# Tuning a minibinder against a bacterial thioesterase domain

Start with the aspartate. On the target, a bacterial thioesterase domain-containing protein, it puts a negative charge on a helix face otherwise lined with glycine, methionine, alanine and isoleucine. Beside that helix runs a strand with its backbone available for pairing.

Target sequence: MTIDPKDIDAHHRGTLTELLGVRFVEASRERVVAEVDIRDQLRTVGGPLHGGTLMALADIVGATATFLNLPPGTTTTTVESKTNFFEAGRDGVVRAESTPLHRGRRTMVWQTRVTDASGRLLAMTVQTQMVLEA

Starting minibinder, 80 residues: GRRRRRLFVIVTVSVQETDGQLQFSMSIRPIIADDDDDDDDDDDDVDELLRLASRLKQIVFLLAGEIIDDLQELVRRRRQ

Modelled complex:
């Protein structure tokens, strides 16, 4: 099943996701991809993309992937997240791609790779989402 | 009923550098303390507490991100 990314963008209207300028590129139960342009408001002092912004982007994409896999009547929350930082993001488009490592009844685990426009791996996140009754 | 249970959420955050590679981790763990009760209501309370605690994750990302950014600069300077 494939979801129109514009419907995902619309779901996030009025939230931090929209504030960061996150645009969804692909959305399915198996894979979610989003992008953000590096702009000055997202940088840390000294120029690179703020590490917290990078972590927020990865979290948003992994949580969106979880949402697309939720049973009716359930919600999700993040209970564990680990990010390895390999390179600083400096300019251009940053892309985050989430794919599943585990999809269970109570938990889902996602790997999110964060790359720059050249395909260089900036960071990788693994996060655990809990499935909760709404 | 009066309270017979204590519900805690432990949020663990670490930032570490190893061999030029930086790591951030966060976990949110509910704990039921001073209570031997197997009441199903504890599960609902724990779930709600988890939802509330995870709302703070963006603040955690922001604060940890400052440390990560400082460590990235330190590592970069040592390579020079």
């Amino acid at each position: 099943m494939t979801i129109d990314p514009k419907d995902i963008d619309a779901h996030h209207r009025g939230t931090l996701t929209e504030l960061l300028g996150v645009r969804f590129v692909e959305a399915s139960r198996e894979r979610v991809v989003a992008e953000v342009d590096i702009r000055d408001q997202l940088r840390t002092v000294g120029g690179p993309l703020h590490g917290g912004t990078l972590m927020a982007l990865a979290d948003i994409v992994g949580a969106t992937a979880t949402f697309l896999n939720l049973p009716p009547g359930t919600t999700t929350t993040t209970v564990e997240s680990k990010t390895n930082f390999f390179e600083a993001g400096r300019d251009g488009v940053v892309r985050a791609e989430s794919t599943p490592l585990h999809r269970g009844r109570r938990t889902m685990v996602w790997q999110t790779r964060v790359t720059d426009a050249s395909g260089r791996l900036l960071a990788m996140t693994v996060q655990t989402q809990m499935v909760l009754e709404a | 009923g009066r309270r017979r249970r204590r519900l805690f959420v432990i949020v663990t955050v670490s930032v570490q550098e190893t061999d030029g590679q930086l790591q951030f981790s966060m976990s949110i763990r509910p704990i039921i303390a001073d209570d031997d009760d197997d009441d199903d209501d504890d599960d609902d309370d724990v779930d709600e507490l988890l939802r509330l605690a995870s709302r703070l994750k963006q603040i955690v990302f922001l604060l940890a991100g400052e440390i990560i950014d400082d460590l990235q600069e330190l590592v970069r300077r040592r390579r020079q």

Every binding verdict here comes from a prediction, and the structures too are computed rather than measured.

The binder's second strand pairs with the target backbone from V79 to F85. Its helix lies alongside, bringing K57 to that aspartate, target D59. Each mutant is made from and compared with the best design so far, the incumbent. Substitutions always refer to the binder.

## 1. Q58R, G65N and D69E

For binding to the target, this trio of helix substitutions is predicted to be very harmful. In the incumbent, Q58 rests on target L16, G65 skims target H50, G51, G52 and M55, and D69 hydrogen-bonds to target T44 and the G51 backbone.

The mutant cannot be placed reliably. Asparagine may not fit where glycine sits so close, but any of the three could be responsible. The starting design stays.

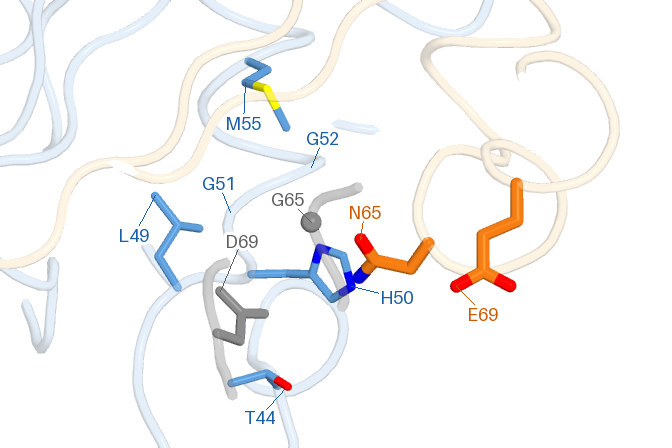
D69E and G65N, with the mutant laid onto the earlier pose, showing old side chains in gray, new ones in orange and target T44, H50, G51 and M55 in blue. The close-ups each come from a single predicted structure, whose polar contacts are dashed; the text counts only contacts that most of the models share.

## 2. Q58M and V75I

Put simply, Q58M with V75I is expected to make this binder stick more tightly. On the helix, M58 keeps the glutamine's contact with target L16 and adds target A56, plausibly because a flexible, nonpolar side chain suits that greasy patch. Position 75 makes no lasting contact either way, though its contribution cannot be separated out. This mutant becomes the incumbent.

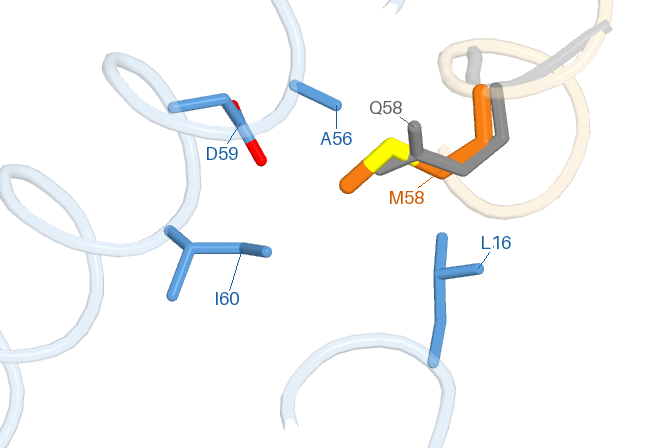
Q58M among target L16, A56, D59 and I60.

## 3. S25Y and D69Y

Flagging S25Y with D69Y: probably far looser than the incumbent, by prediction. Strand position 25 leaves target K82 to contact and hydrogen-bond with target E80. On the helix, Y69 lies against target T44 and P48 but forfeits the aspartate's hydrogen bonds to target T44 and G51. Binder R51 also comes off target L132.

Losing those loop hydrogen bonds is a reasonable suspect, although neither tyrosine is tested alone. Both are dropped.

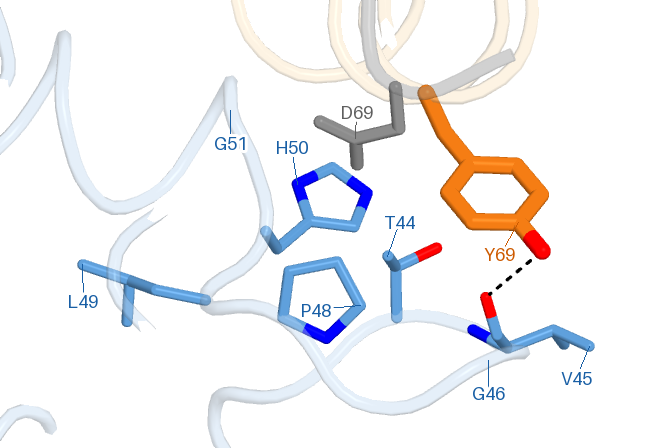
D69Y beside target T44, P48, H50 and G51.

## 4. Q23E

For binding, Q23E is computed to be inconsequential. This strand residue trades its hydrogen bond with target K82 for a salt bridge, while binder Q21 stops leaning on target N84 and F86. The changes may cancel, or the charge pair may gain little in competition with water. The incumbent stands.

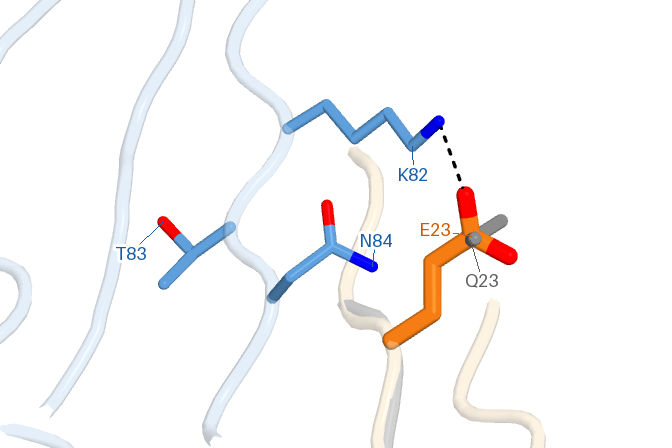
Q23E with target K82, T83 and N84.

## 5. L50F and K57L

In short, L50F with K57L makes the modelled binder stick less tightly. Both are on the helix. L50 only brushes target T77 and M130, whereas F50 settles against target V79 and M130. L57 touches target T78 but loses the lysine's hydrogen bond to it and the salt bridge to target D59.

Leaving that aspartate without its partner probably costs more than the added packing returns. Neither substitution is kept.

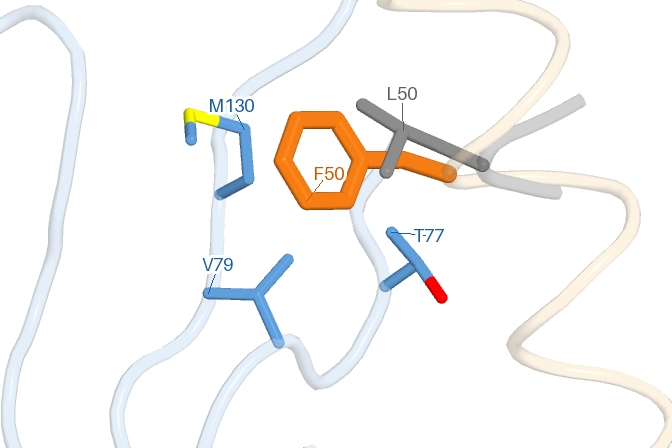
L50F near target T77, V79 and M130.

## 6. L22Y and M26S

Flagging L22Y with M26S: predicted to be looser than the incumbent. Beforehand, the backbones of L22 and M26 pair with target F85 and S81 respectively. Afterwards the binder shifts: S26 pairs with target T83, F24 takes over target F85, and Y22 has no stable partner. Binder Q21 loses its hold on target N84 and F86.

The strand has slipped by two residues, suggesting that side chains help set the register of backbone pairing. The mutant is discarded.

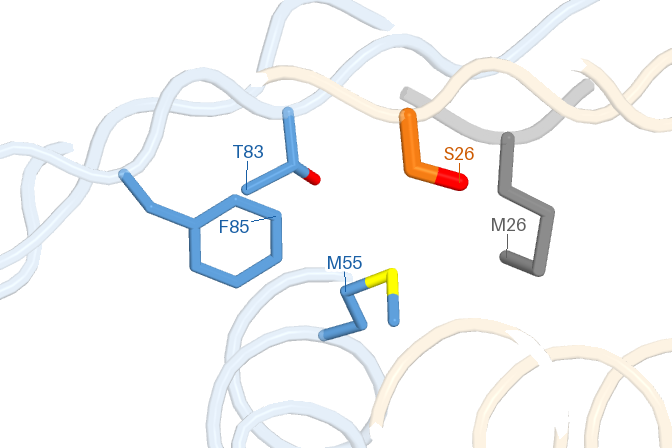
M26S with target M55, T83 and F85, the old binder laid onto the new pose.

## 7. S27T

For binding to the target, S27T has no appreciable predicted effect. The strand serine grazes target V79 and E80, and threonine makes fuller contact with E80. Threonine generally suits strands, but an extra methyl against a charged residue presumably buys little. S27 stays.

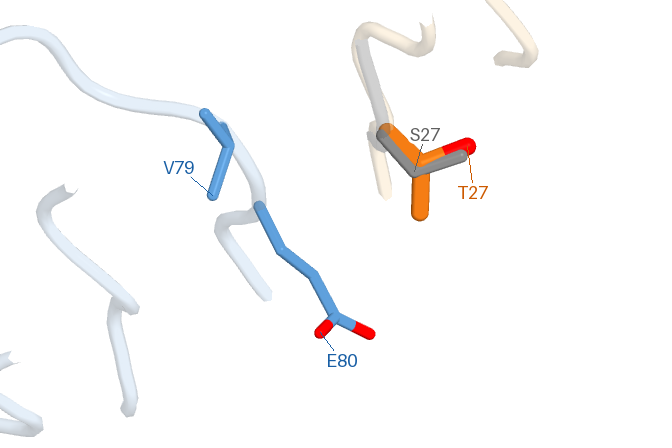
S27T next to target V79 and E80.

## 8. I28L

Put simply, I28L is expected to leave the binder sticking just as before. Backbone pairing with target V79 survives, and both L28 and binder L50 now nestle against that valine. This rearrangement of similar hydrophobic groups seems too small to matter, and I28 remains.

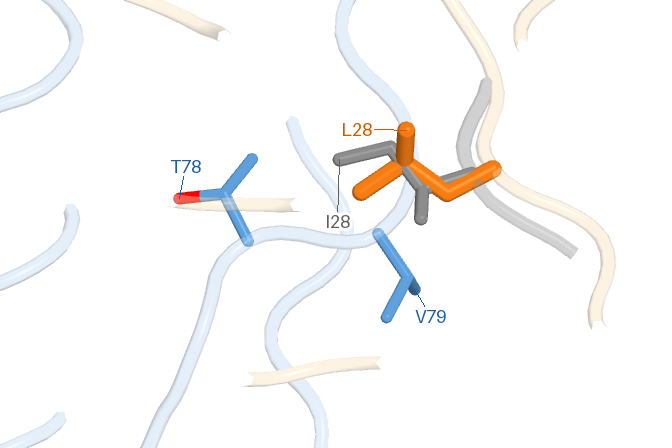
I28L beside target T78 and V79.

## 9. F24I and G65K

Flagging F24I with G65K: computed to be much looser than the incumbent. Strand residue F24 normally pairs with target T83 and presses on target M55, which helix residue G65 also approaches. The mutant has no trustworthy bound arrangement to inspect. Removing the ring could leave a gap, and lysine could crowd the target helix. Neither goes forward.

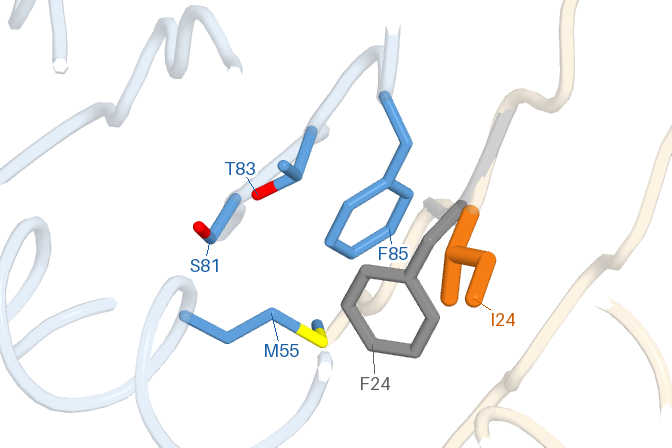
F24I with target M55, S81, T83 and F85.

## 10. I68M

For binding, I68M is predicted to be harmful. Either helix residue contacts target F85, but with methionine, neighbouring binder D69 loses its hydrogen bond to target T44. The longer side chain may disturb how this part of the helix seats. The incumbent keeps I68.

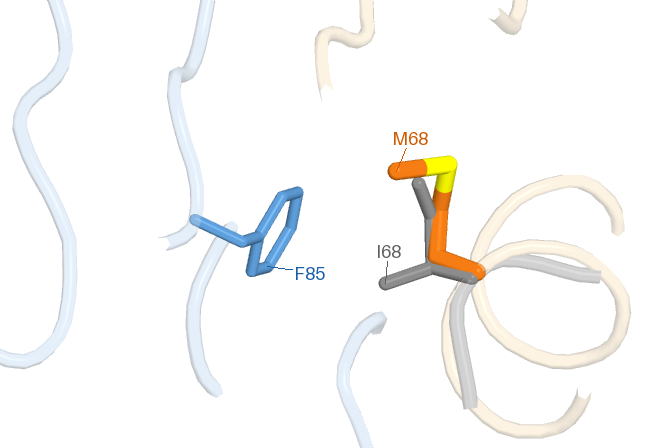
I68M against target F85.

## 11. S25D

Simply stated, S25D leaves the modelled grip about where it was. You might expect an aspartate on this strand to pair with target K82, yet it only skirts target S81 and K82. The serine's packing there disappears, as does the hydrogen bond from binder Q23 to that lysine. Those contacts appear dispensable, and the substitution is not adopted.

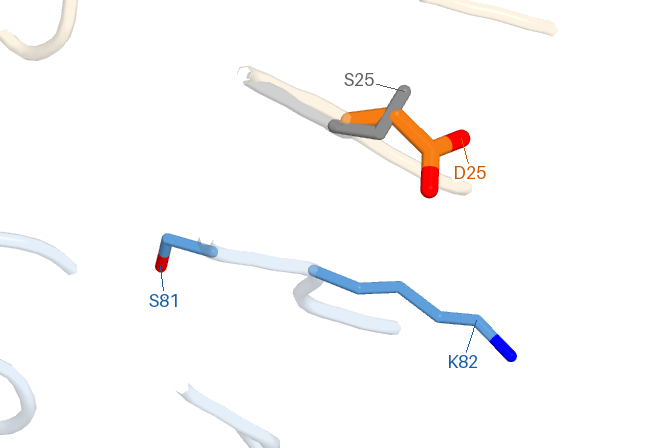
S25D near target S81 and K82.

## 12. F24Y

Flagging F24Y: predicted to be far looser than the incumbent. Phenylalanine sits against target M55 with its backbone bonded to target T83, while the tyrosine version finds no dependable binding position.

Here a single added hydroxyl is responsible. The likely reading is a snug, nonpolar space with no room or partner for it, which would also fit the result of mutant 9. F24 stays.

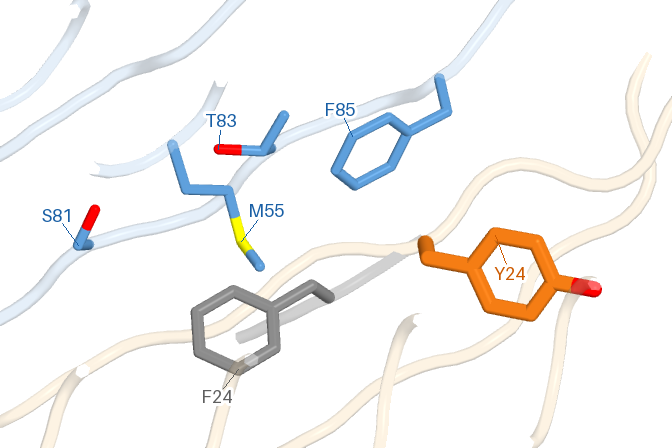
F24Y, with the mutant laid onto the earlier pose, among target M55, S81, T83 and F85.

## 13. I28W

For binding to the target, I28W is computed to be detrimental. Tryptophan preserves the backbone bond to target V79 and adds packing on target T78 and V79, so the contacts don't explain the loss. Since leucine is tolerated, the indole may just be too bulky. The incumbent is unchanged.

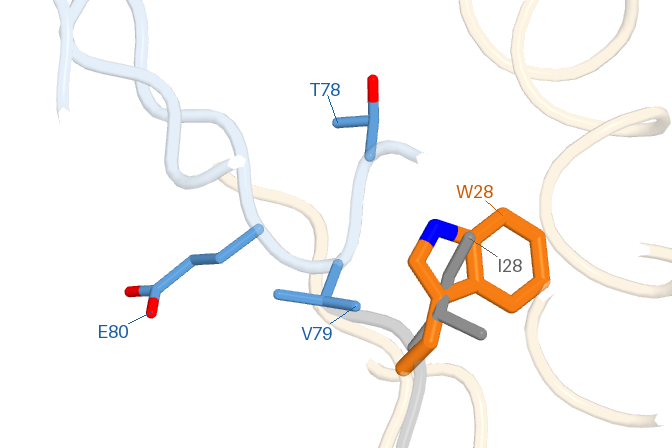
I28W alongside target T78, V79 and E80.

## 14. L22V

Put simply, L22V is predicted to make this binder stick more tightly. Like leucine, valine both pairs with and rests against target F85. The differences lie elsewhere: binder I68 reaches target M55 and binder Q72 reaches target F85, while Q21 and Q23 give up packing along the target strand.

A smaller, strand-favoring side chain may let the binder helix settle closer. This is the new incumbent.

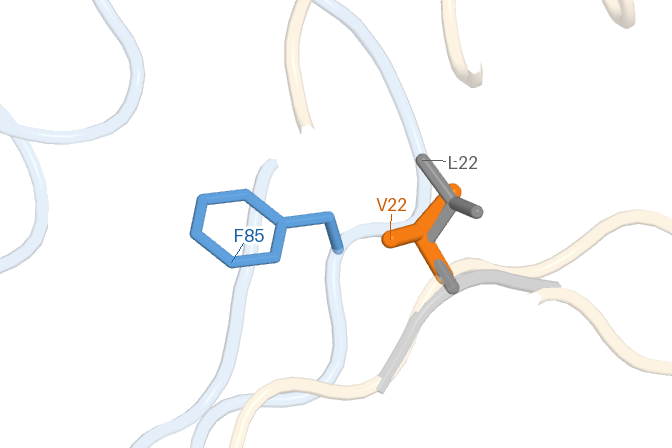
L22V beside target F85.

## 15. V11I, Q23E and I68V

Flagging V11I, Q23E and I68V together: probably tighter than the incumbent, as modelled. Position 11, on the first strand, has no persistent target contact before or after. Position 23 switches its hydrogen bond from target K82 to N84. V68 keeps target F85 but releases target M55, and binder Q72 loses its F85 contact.

Nothing there clearly explains the gain. Q23E alone was neutral in an earlier background, and the others are not isolated, so the credit belongs to the set. All three are carried forward.

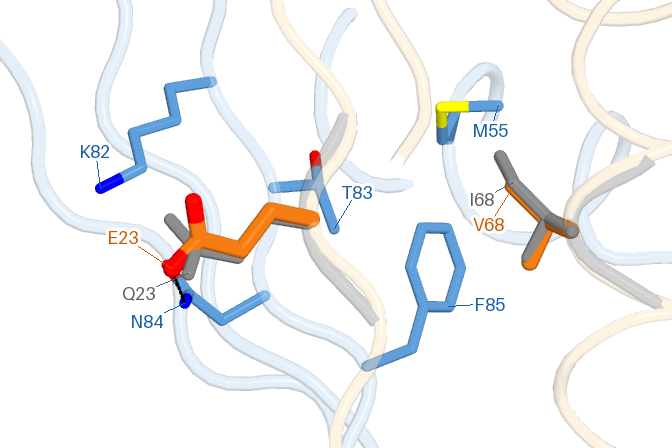
Q23E and I68V with target M55, K82, N84 and F85.

## 16. R51L and L62V

For binding, R51L with L62V is predicted to make little difference. On the helix, L51 retains the arginine's packing against target L132 but cannot replace its hydrogen bond to the target E133 backbone, which suggests that bond is worth little. Position 62 stays at the fringe of target H50 and G52. The incumbent holds.

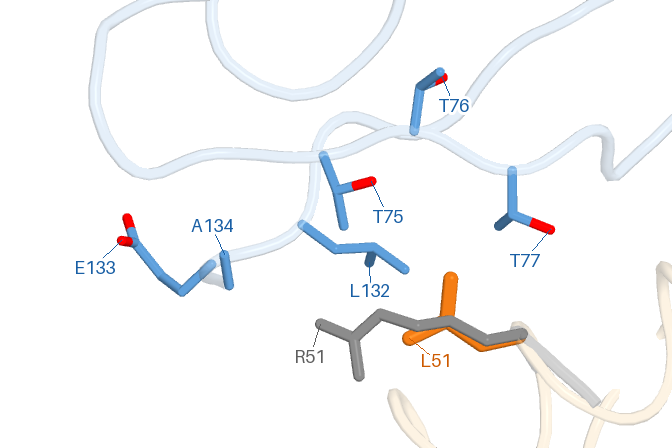
R51L near target T77, L132 and E133.

## 17. Q21Y and R51L

In short, Q21Y with R51L is expected to leave the binder sticking as before. On the strand, Y21 exchanges a hydrogen bond to target N84 for packing against target N84 and F86, perhaps an even trade. L51 again keeps target L132 and loses the bond to target E133. Neither is retained.

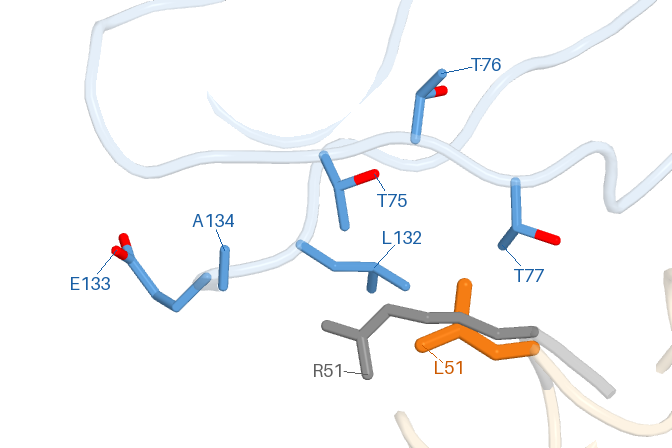
R51L with target T75, L132, E133 and A134.

## 18. E23D, L50I and R51V

Flagging E23D, L50I and R51V: probably indistinguishable from the incumbent in predicted binding. D23 keeps the hydrogen bond to target N84 and adds a salt bridge to target K82. Position 50 swaps a backbone hydrogen bond to target T77 for contact with target M130. V51 hardly reaches target L132 and loses the E133 bond, while binder S54 gains packing on target T77. Gains and losses may balance, and the incumbent remains.

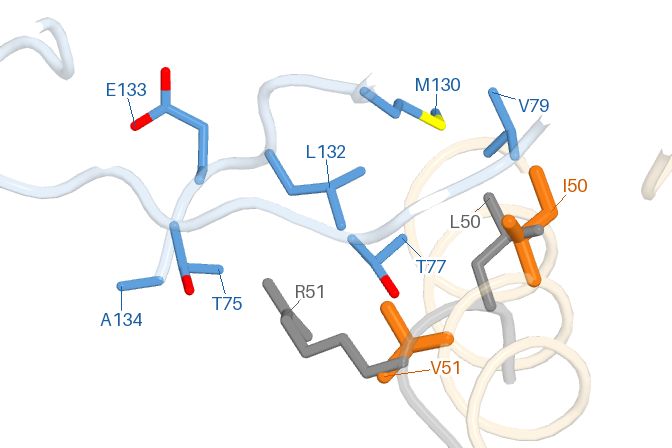
R51V and L50I among target T77, V79, M130 and L132.

## What this target wants from a binder

The best design is mutant 15, carrying V11I, L22V, Q23E, Q58M, I68V and V75I. It is predicted to bind far better than the start, with a confidently modelled interface.

Final sequence: GRRRRRLFVIITVSVQETDGQVEFSMSIRPIIADDDDDDDDDDDDVDELLRLASRLKMIVFLLAGEIVDDLQELIRRRRQ

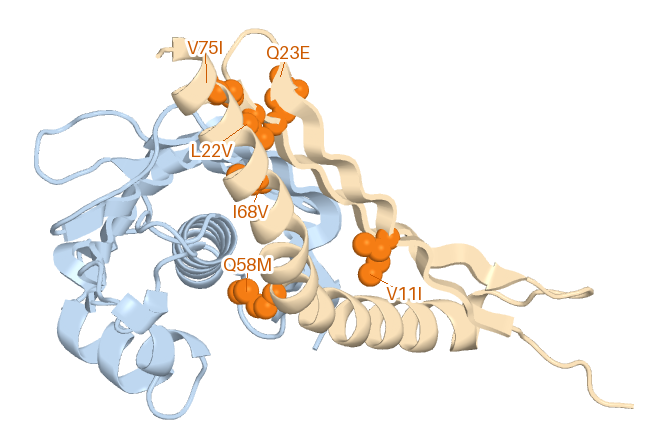
The whole final complex, with the target in pale blue, the binder in pale orange and side chains that differ from the start as orange spheres.

The predictions favor a strand held in register, with binder positions 22, 24, 26 and 28 paired to target F85, T83, S81 and V79. They prefer valine over leucine at 22, phenylalanine at 24 against target M55, and isoleucine or leucine at 28. Methionine remains at 26, though it is never varied alone.

On the binder helix, the favored design puts nonpolar M58 against target L16, A56 and I60, and a compact, branched residue at 68 against target F85. Aromatic F61, never varied, covers target G52, M55, A56 and D59. Its polar anchors include K57, paired with target D59, and D69, bonded to target T44 and G51. Binder positions 21, 23, 27, 51 and 62 look forgiving of the replacements tried.

The clearest things to avoid are tyrosine at 24 and, less severely, tryptophan at 28 and methionine at 68, each of which weakens predicted binding by itself. Enlarging G65, replacing K57 or D69, and combining L22Y with M26S also look unfavorable, although that evidence comes only from mutants with several substitutions.